A binder for this site has to cover exposed hydrophobic side chains on the target, a thioesterase superfamily protein from Syntrophomonadaceae, while accommodating the charged groups and open backbone around them. The starting point is an 81-residue minibinder. All structures here, and every gain, loss or tie, are computed rather than measured.

Target sequence: MIEPKNMGIDELLFHHIIEANEQTPYYRLVGIRTQALAPGSAELVVEIDERHTNPLGRVHGGLIASLADAAMGNAIRSLGVRGVTIDCSISFLSAPPAGALLVGKGRVVKTGRNVIFAEASVYVGEDVVACAQGSFFRTGVAELQKNLSE

Starting binder: ERYSFSEVDDEKILEIANRELKDRGYFLDGDVEEEATDNRKIYRLRVKDEKGERYDLRAFLQKNDDDDDPFINFLLAKEAR

Co-folded model of the target and the binder:
């Protein structure tokens, strides 16, 4: 896999987000990796394997939803903004095949005073398999964050 | 306490940053550099701690639709060596 790509955000912010995501236990548990960050957008990926399937071998909707939420949240973080999920609505459009690489593409749609709106699409190749939208409450007006690596 | 996006400039961001740093043992140490678009500003500042260790401080401002109380977040990272 190619290293995560910075598509135009501040280099310190980029490295901060990548390091935080690499140290996120849930991303490690599920296999979610960051592929690209740009101002107001993010691409995250996960390769489907046995741990993501139900007893019939079909991909669990929760994996797809997790990727969509992560893509929207990271799109927001790419603007240097912090927020927590208020809601996430997802429509599952088709079933991804076993072993597929899921690509979640999130983007910020609107920045209201206290609420940020984002959307995501999840792909296998060029086919969209899910679409999502969510709202996020901004946290902190002027907060100091430190790089997790020290 | 509140500022519109356009009201924040080099002098204002230094004031806000100093307020955020003053009880945390960090001190501004140098000039400020701005990168701006119509709806986003990034300020690059230099900071040191009580031991003289140097840090890069970034302030990220995102204009909201009402141009009122922009999102402002600070990221502090050790200076690369």
């Amino acid at each position: 896999m190619i290293e995560p790509k910075n598509m135009g955000i501040d280099e310190l912010l980029f490295h901060h987000i990548i390091e935080a995501n690499e140290q996120t236990p849930y991303y490690r548990l599920v296999g979610i990796r960051t592929q690209a960050l740009a101002p107001g957008s993010a691409e995250l990926v996960v390769e489907i394997d046995e741990r993501h399937t139900n007893p019939l071998g079909r991909v669990h909707g929760g994996l797809i939803a997790s990727l969509a939420d992560a893509a929207m949240g990271n799109a927001i973080r790419s603007l240097g903004v912090r927020g927590v999920t208020i809601d996430c609505s997802i429509s599952f459009l088709s079933a991804p095949p076993a072993g597929a690489l899921l690509v979640g593409k999130g983007r910020v749609v609107k920045t209201g005073r206290n609420v940020i709106f984002a959307e995501a699409s999840v792909y296998v190749g060029e086919d969209v398999v899910a679409c999502a939208q969510g709202s996020f409450f901004r946290t902190g007006v002027a907060e100091l964050q430190k790089n997790l690596s020290e | 306490e509140r500022y519109s996006f356009s009201e924040v400039d080099d002098e204002k961001i230094l004031e806000i940053a100093n307020r955020e740093l003053k009880d945390r043992g960090y001190f501004l140490d140098g000039d400020v550099e701005e990168e701006a678009t119509d709806n986003r500003k990034i300020y690059r500042l230099r900071v040191k701690d009580e031991k003289g260790e140097r840090y890069d401080l970034r302030a990220f401002l995102q204009k909201n639709d009402d141009d009122d109380d922009p999102f402002i977040n600070f990221l502090l990272a050790k200076e690369a060596r």

The first design combines E20->K in helix 1, I42->W and Q62->Y in strands 2 and 3, and loop swap I72->V. Taken together, they are predicted to disfavor binding. Originally, E20 rests against target A142, I42 grazes D10, Q62 meets L79 and V81, and I72 pairs its backbone with V141. The variant cannot be placed reliably, so the cause is unclear.

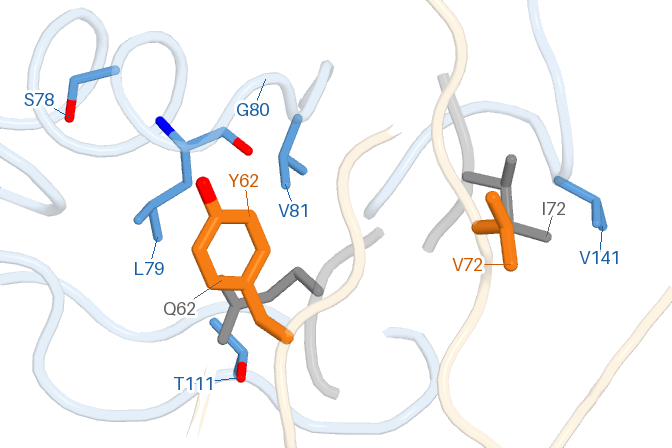
Q62->Y and I72->V near target L79, V81 and V141, with old side chains gray, new ones orange and target residues blue. Throughout, dashed lines are the polar contacts of just the one model drawn; the text goes by what most predictions agree on, which may be fewer bonds.

N73->E, in strand 4, leaves predicted binding about the same. The asparagine hydrogen-bonds to the backbone of target G80, whereas the glutamate lies against G80, V81 and G140 and forms a salt bridge with R82. Losses elsewhere, including binder Y26's hydrogen bond to target K146, may offset that bridge.

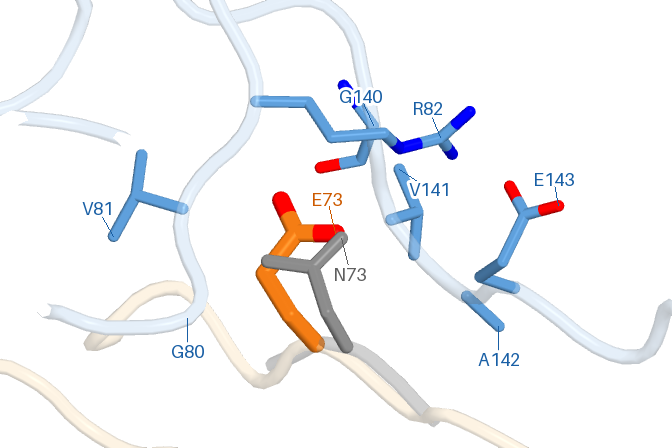
N73->E beside target G80, V81, R82 and G140.

Next come loop swap F71->L and strand 4 swaps F74->V and L75->D. Predicted binding is greatly diminished. The original residues cover hydrophobic surface: F71 at target V81 and I116, F74 at A142 and L144, and L75 at L12. No dependable complex emerges, but smaller side chains and a carboxylate beside leucine are plausible liabilities.

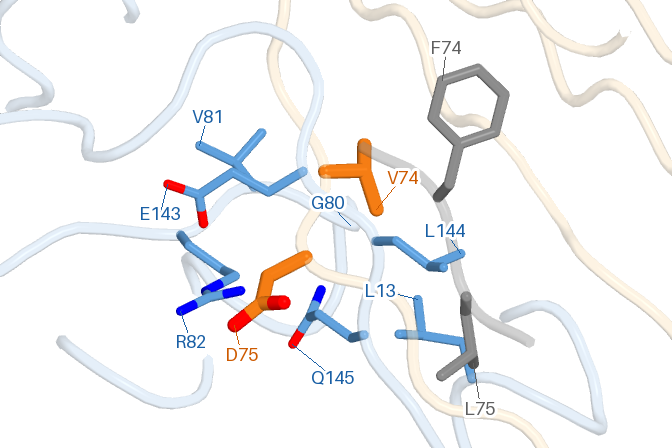
L75->D and F74->V, overlaid on the earlier pose, near target L13, E143 and L144.

Taken together, R2->Y in the N-terminal loop, N73->E and F74->H appear to disfavor binding strongly in the prediction. They replace residues facing target R113, G80 and L144, respectively. N73->E is tolerated alone, and with the variant's placement uncertain, contacts cannot explain the drop.

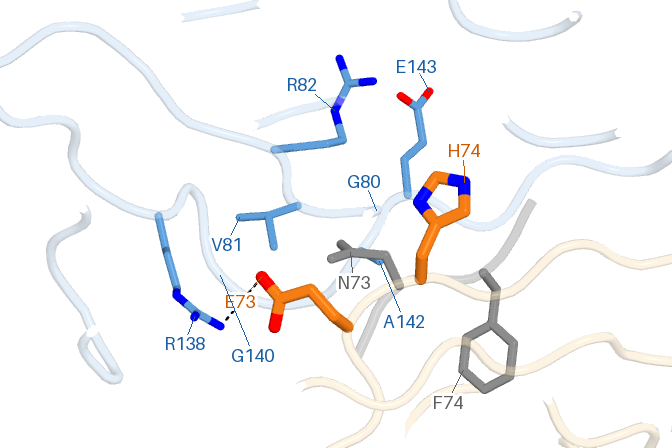
N73->E and F74->H near target G80, R82 and A142.

R2->Y alone makes the binder no different in predicted binding. It removes a positive charge close to target R113, but the tyrosine only brushes that arginine. Relieving the repulsion seems insufficient by itself.

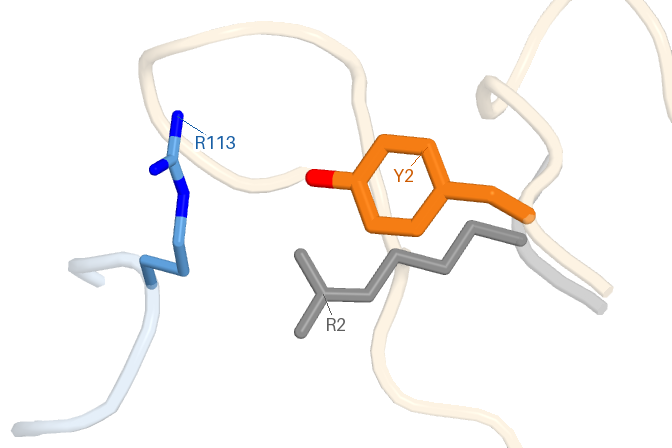
R2->Y beside target R113.

Here R2->Y is examined with R24->H in helix 1 and loop swaps K51->N and P70->A. Predicted binding is greatly enhanced, and all four are carried into the running best. Y2 now lies against target R113 and hydrogen-bonds to its backbone and to N114. H24 keeps the old contact with L144, position 51 stays off the interface, and A70 gives up proline's faint touch on R138. Binder N64 also gains a hydrogen bond to R138. Replacing the rigid proline may let its loop resettle, though no single swap can be credited.

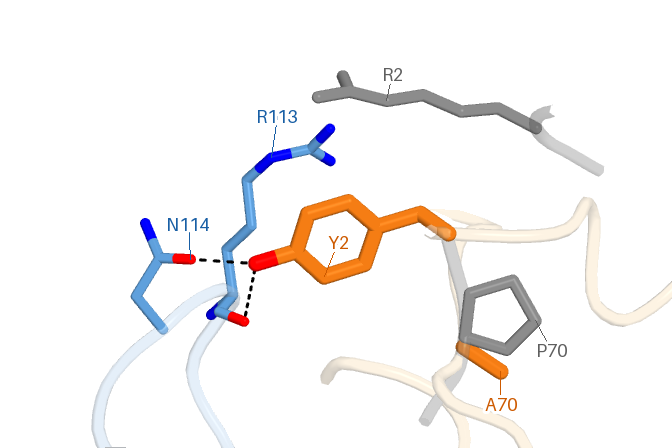
R2->Y and P70->A with target R113 and N114, the old binder overlaid on the new pose.

Taken on its own, loop swap N64->W is predicted to disfavor binding. The hydrogen bond to target R138 gives way to packing against R113, while binder Y2 loses its hydrogen bonds and D69 its salt bridge to R113. The indole probably disrupts a polar network worth more than the surface it covers.

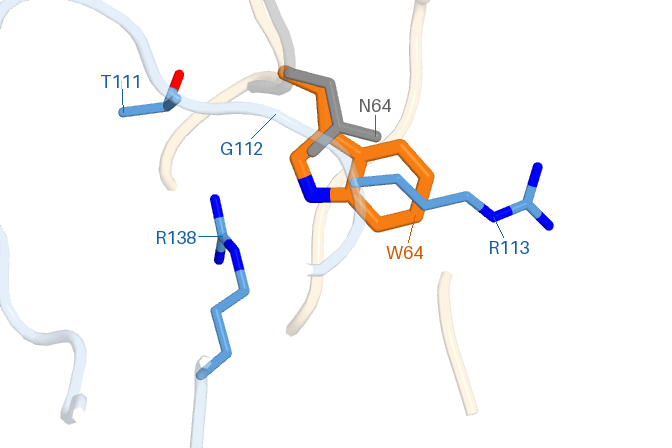
N64->W among target T111, R113 and R138.

R44->L in strand 2, loop swap K63->R and L75->I make the binder much worse in predicted binding. In the running best, R44 forms a salt bridge with target D10, K63 skims T111, and L75 nestles against L12, L13, H16 and N147. The new arrangement is unresolved, but the missing charge or isoleucine's different branching could be responsible.

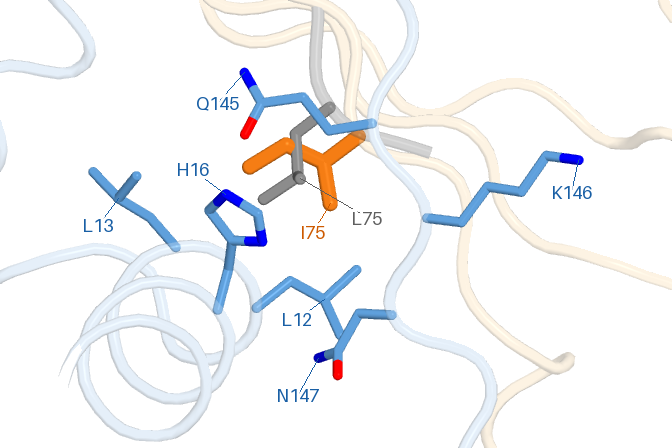
L75->I near target L12, L13 and H16.

Here Q62->L is examined. Predicted binding is enhanced, and the swap joins the running best. Both side chains touch target L79, V81 and T111, so the likely gain is chemical: leucine fills a mostly nonpolar spot without burying an amide.

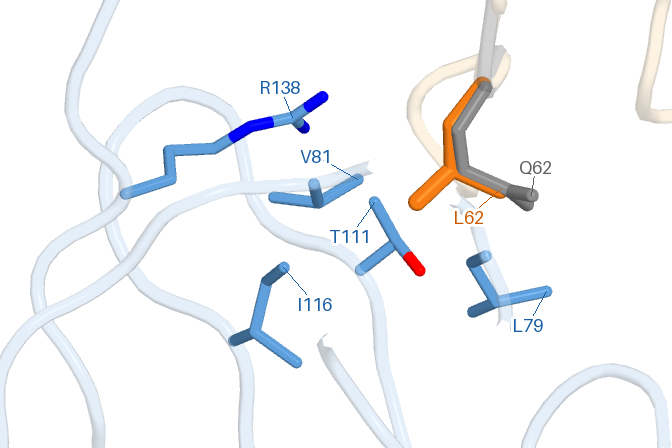
Q62->L against target L79, V81 and T111.

As a group, loop swaps E1->L and D67->K and strand swaps R40->Q and Y55->L are predicted to disfavor binding. Position 1 loses a faint contact with target V141, and position 55 stays unengaged. Q40 trades packing against P39 and L79 for a hydrogen bond to L79's backbone. The charge reversal at 67 removes a salt bridge with R113, a plausible cost beside this basic patch.

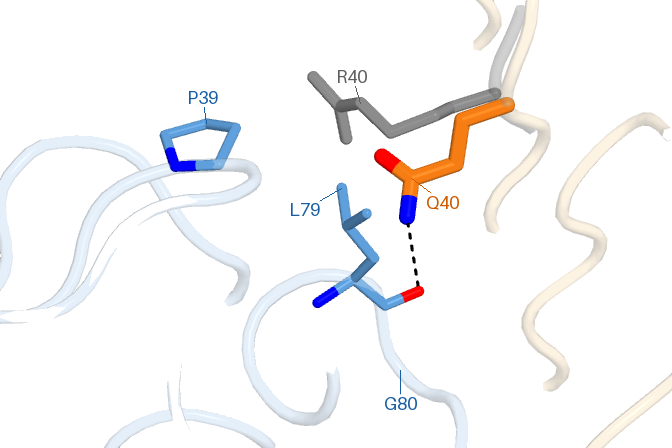
R40->Q near target P39, L79 and G80.

L57->K in strand 3, loop swap D66->N and L76->F in strand 4 make predicted binding much worse. Beforehand, L57 just reaches target L144, D66 pairs with K110, and L76 makes backbone hydrogen bonds with Q145 and N147. No reliable pose results. Losing the acid and putting lysine near a leucine could both hurt.

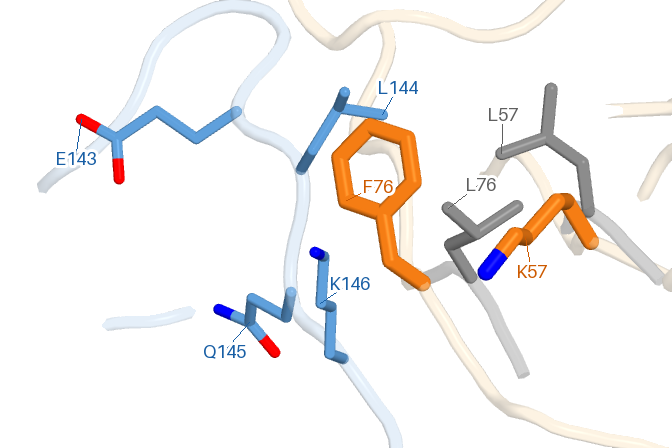
L76->F and L57->K, overlaid on the earlier pose, near target L144 and Q145.

The next design carries E20->L, F74->Y and L76->D. Predicted binding is essentially unaffected. L20 sits more fully against target A142, while Y74 keeps A142 but loses L144 and the backbone pairing with E143 and Q145. D76 also loses its pairing, instead contacting L144 and hydrogen-bonding to Q145's backbone. This stretch of the target seems to accept more than one arrangement.

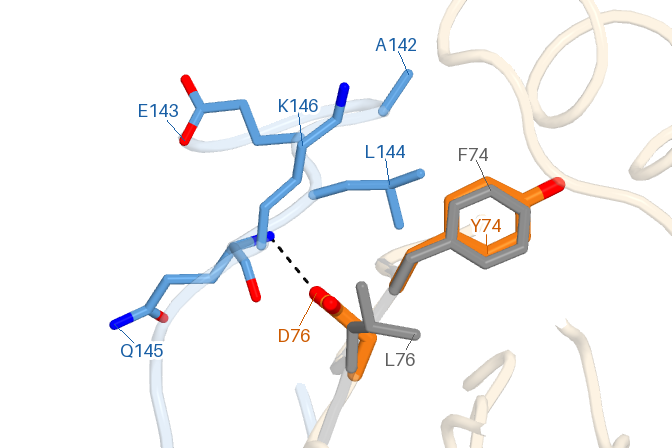
F74->Y and L76->D along target A142, L144 and Q145.

Taken together, Y2->W, F60->M in strand 3 and F74->L are predicted to disfavor binding. W2 still touches target R113 but lacks the hydrogen bond to its backbone. M60 keeps L13 and G80 but loses D10, and L74 retains only backbone pairing with E143. Each position sheds contacts, so the cost may be shared.

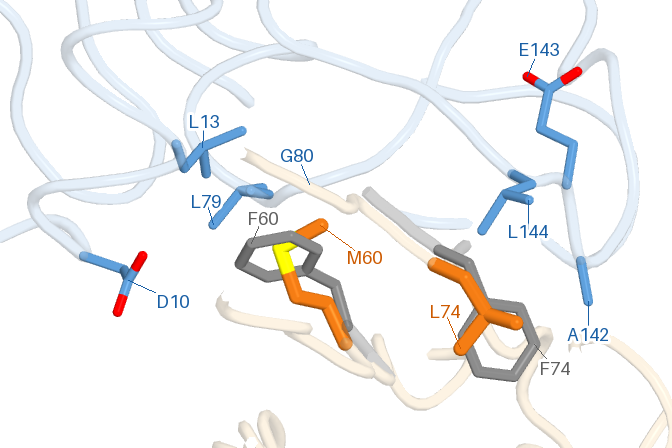
F74->L and F60->M near target D10, L13, G80 and E143.

Y2->F, Y55->L, N64->D and L76->F make the binder worse in predicted binding. Without a hydroxyl, F2 lies against target R113 but makes no hydrogen bond. D64 leaves R138 for G112, F76 exchanges backbone pairing for contact with L144, and L55 stays clear of the target. The lost hydrogen bonds are a likely cause.

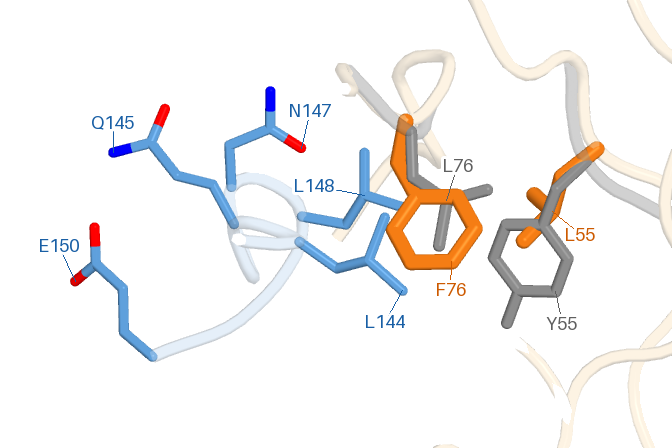
L76->F and Y55->L near target L144, Q145 and N147.

Here L62->F, F71->L and L75->S are examined. Predicted binding is greatly diminished. The swaps alter residues facing target L79 and V81, R138 and V141, and the L12 patch, respectively. Although the complex is too uncertain to read, a ring may crowd position 62, and serine would cover little at 75.

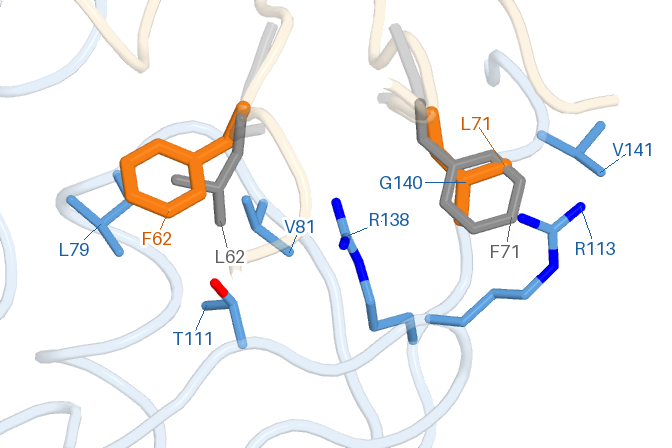
L62->F and F71->L near target L79, V81, R138 and V141.

In combination, L62->Y, D67->E and I72->V are predicted to disfavor binding strongly. E67 preserves the salt bridge with target R113, and V72 the backbone pairing with A142. Y62 keeps L79 and T111 but loses V81, suggesting a poor fit for the ring. However, Y62 is only ever tried alongside V72, so their effects cannot be separated.

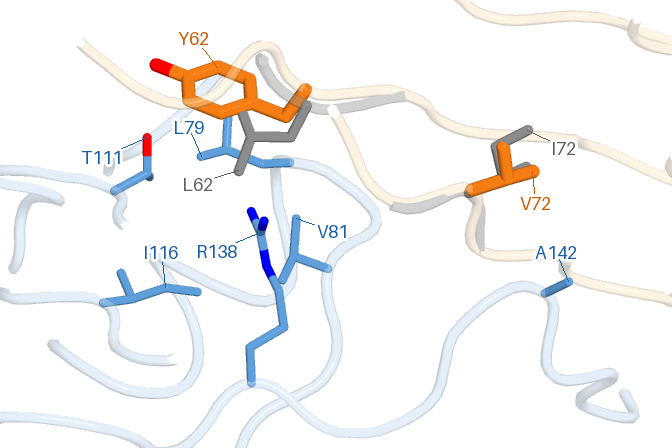
L62->Y and I72->V near target L79, V81, T111 and A142.

Loop swaps Y26->W and F71->Q, with F74->H, make predicted binding better, and all three enter the running best. W26 leaves target K146 for L148, where binder L21 and H24 join it, and H24 gains a hydrogen bond to S149. Q71 has only slight contact with R138 and V141, while H74 keeps L144 but loses A142 and its backbone pairing. The new cluster around L148 may outweigh those losses. F74->H also appears in an earlier, much poorer set, so context seems to matter.

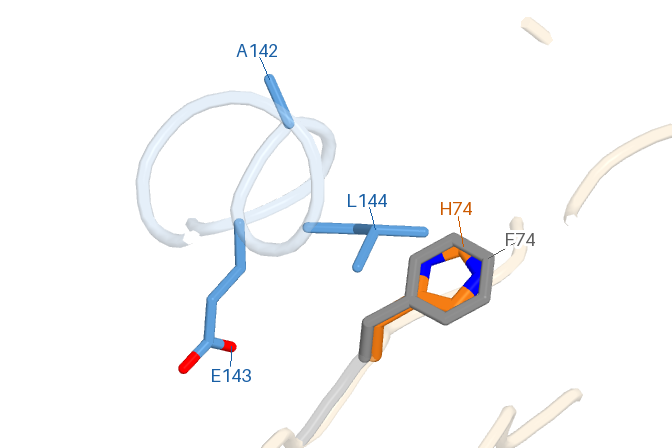
F74->H beside target A142, E143 and L144.

Here H24->M is examined. Predicted binding is diminished. Methionine touches target Q145 and L148 but gives up the hydrogen bond to S149, and binder L21 slips off L148. Histidine's combination of a flat ring and polar nitrogens seems better suited.

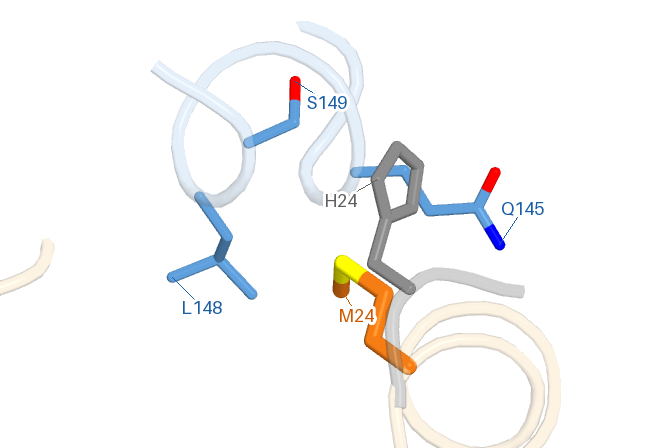
H24->M near target Q145, L148 and S149.

The overall best design carries R2->Y, R24->H, Y26->W, K51->N, Q62->L, P70->A, F71->Q and F74->H. It is predicted to bind far better than the start, with a confidently modelled interface.

Final binder: EYYSFSEVDDEKILEIANRELKDHGWFLDGDVEEEATDNRKIYRLRVKDENGERYDLRAFLLKNDDDDDAQINHLLAKEAR

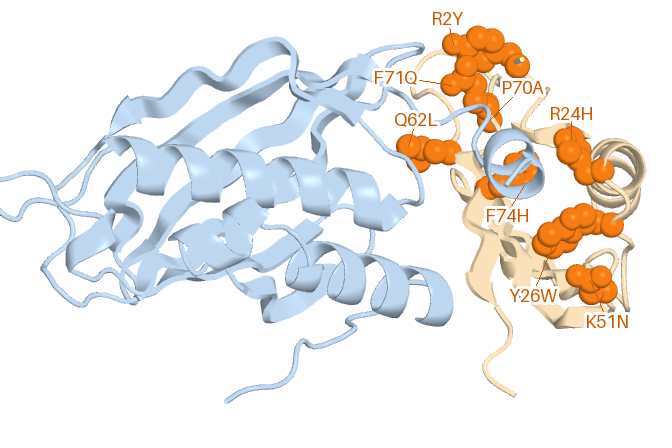
The whole final complex, with the target pale blue, the binder pale orange and changed side chains as orange spheres.

The predictions favor closely fitted nonpolar contacts bordered by specific polar ones. Leucine at binder position 62, against target L79, V81 and T111, is the one gain isolated to a single swap. F60 and L75 cover the L12 and L13 patch, with R44 and R58 pairing with target D10. L21, H24 and W26 surround target L148, where position 24 prefers histidine to methionine, and H74 meets L144. The target's basic patch of K110, R113 and R138 favors hydrogen bonding from Y2 and N64 and the acids D66, D67 and D69.

The predictions argue against tryptophan at 64 and, from combined swaps only, against aromatics at 62, replacing L75 or Y2, and removing charges that form salt bridges. Extra bulk or a new salt bridge is not enough if it displaces contacts already in place.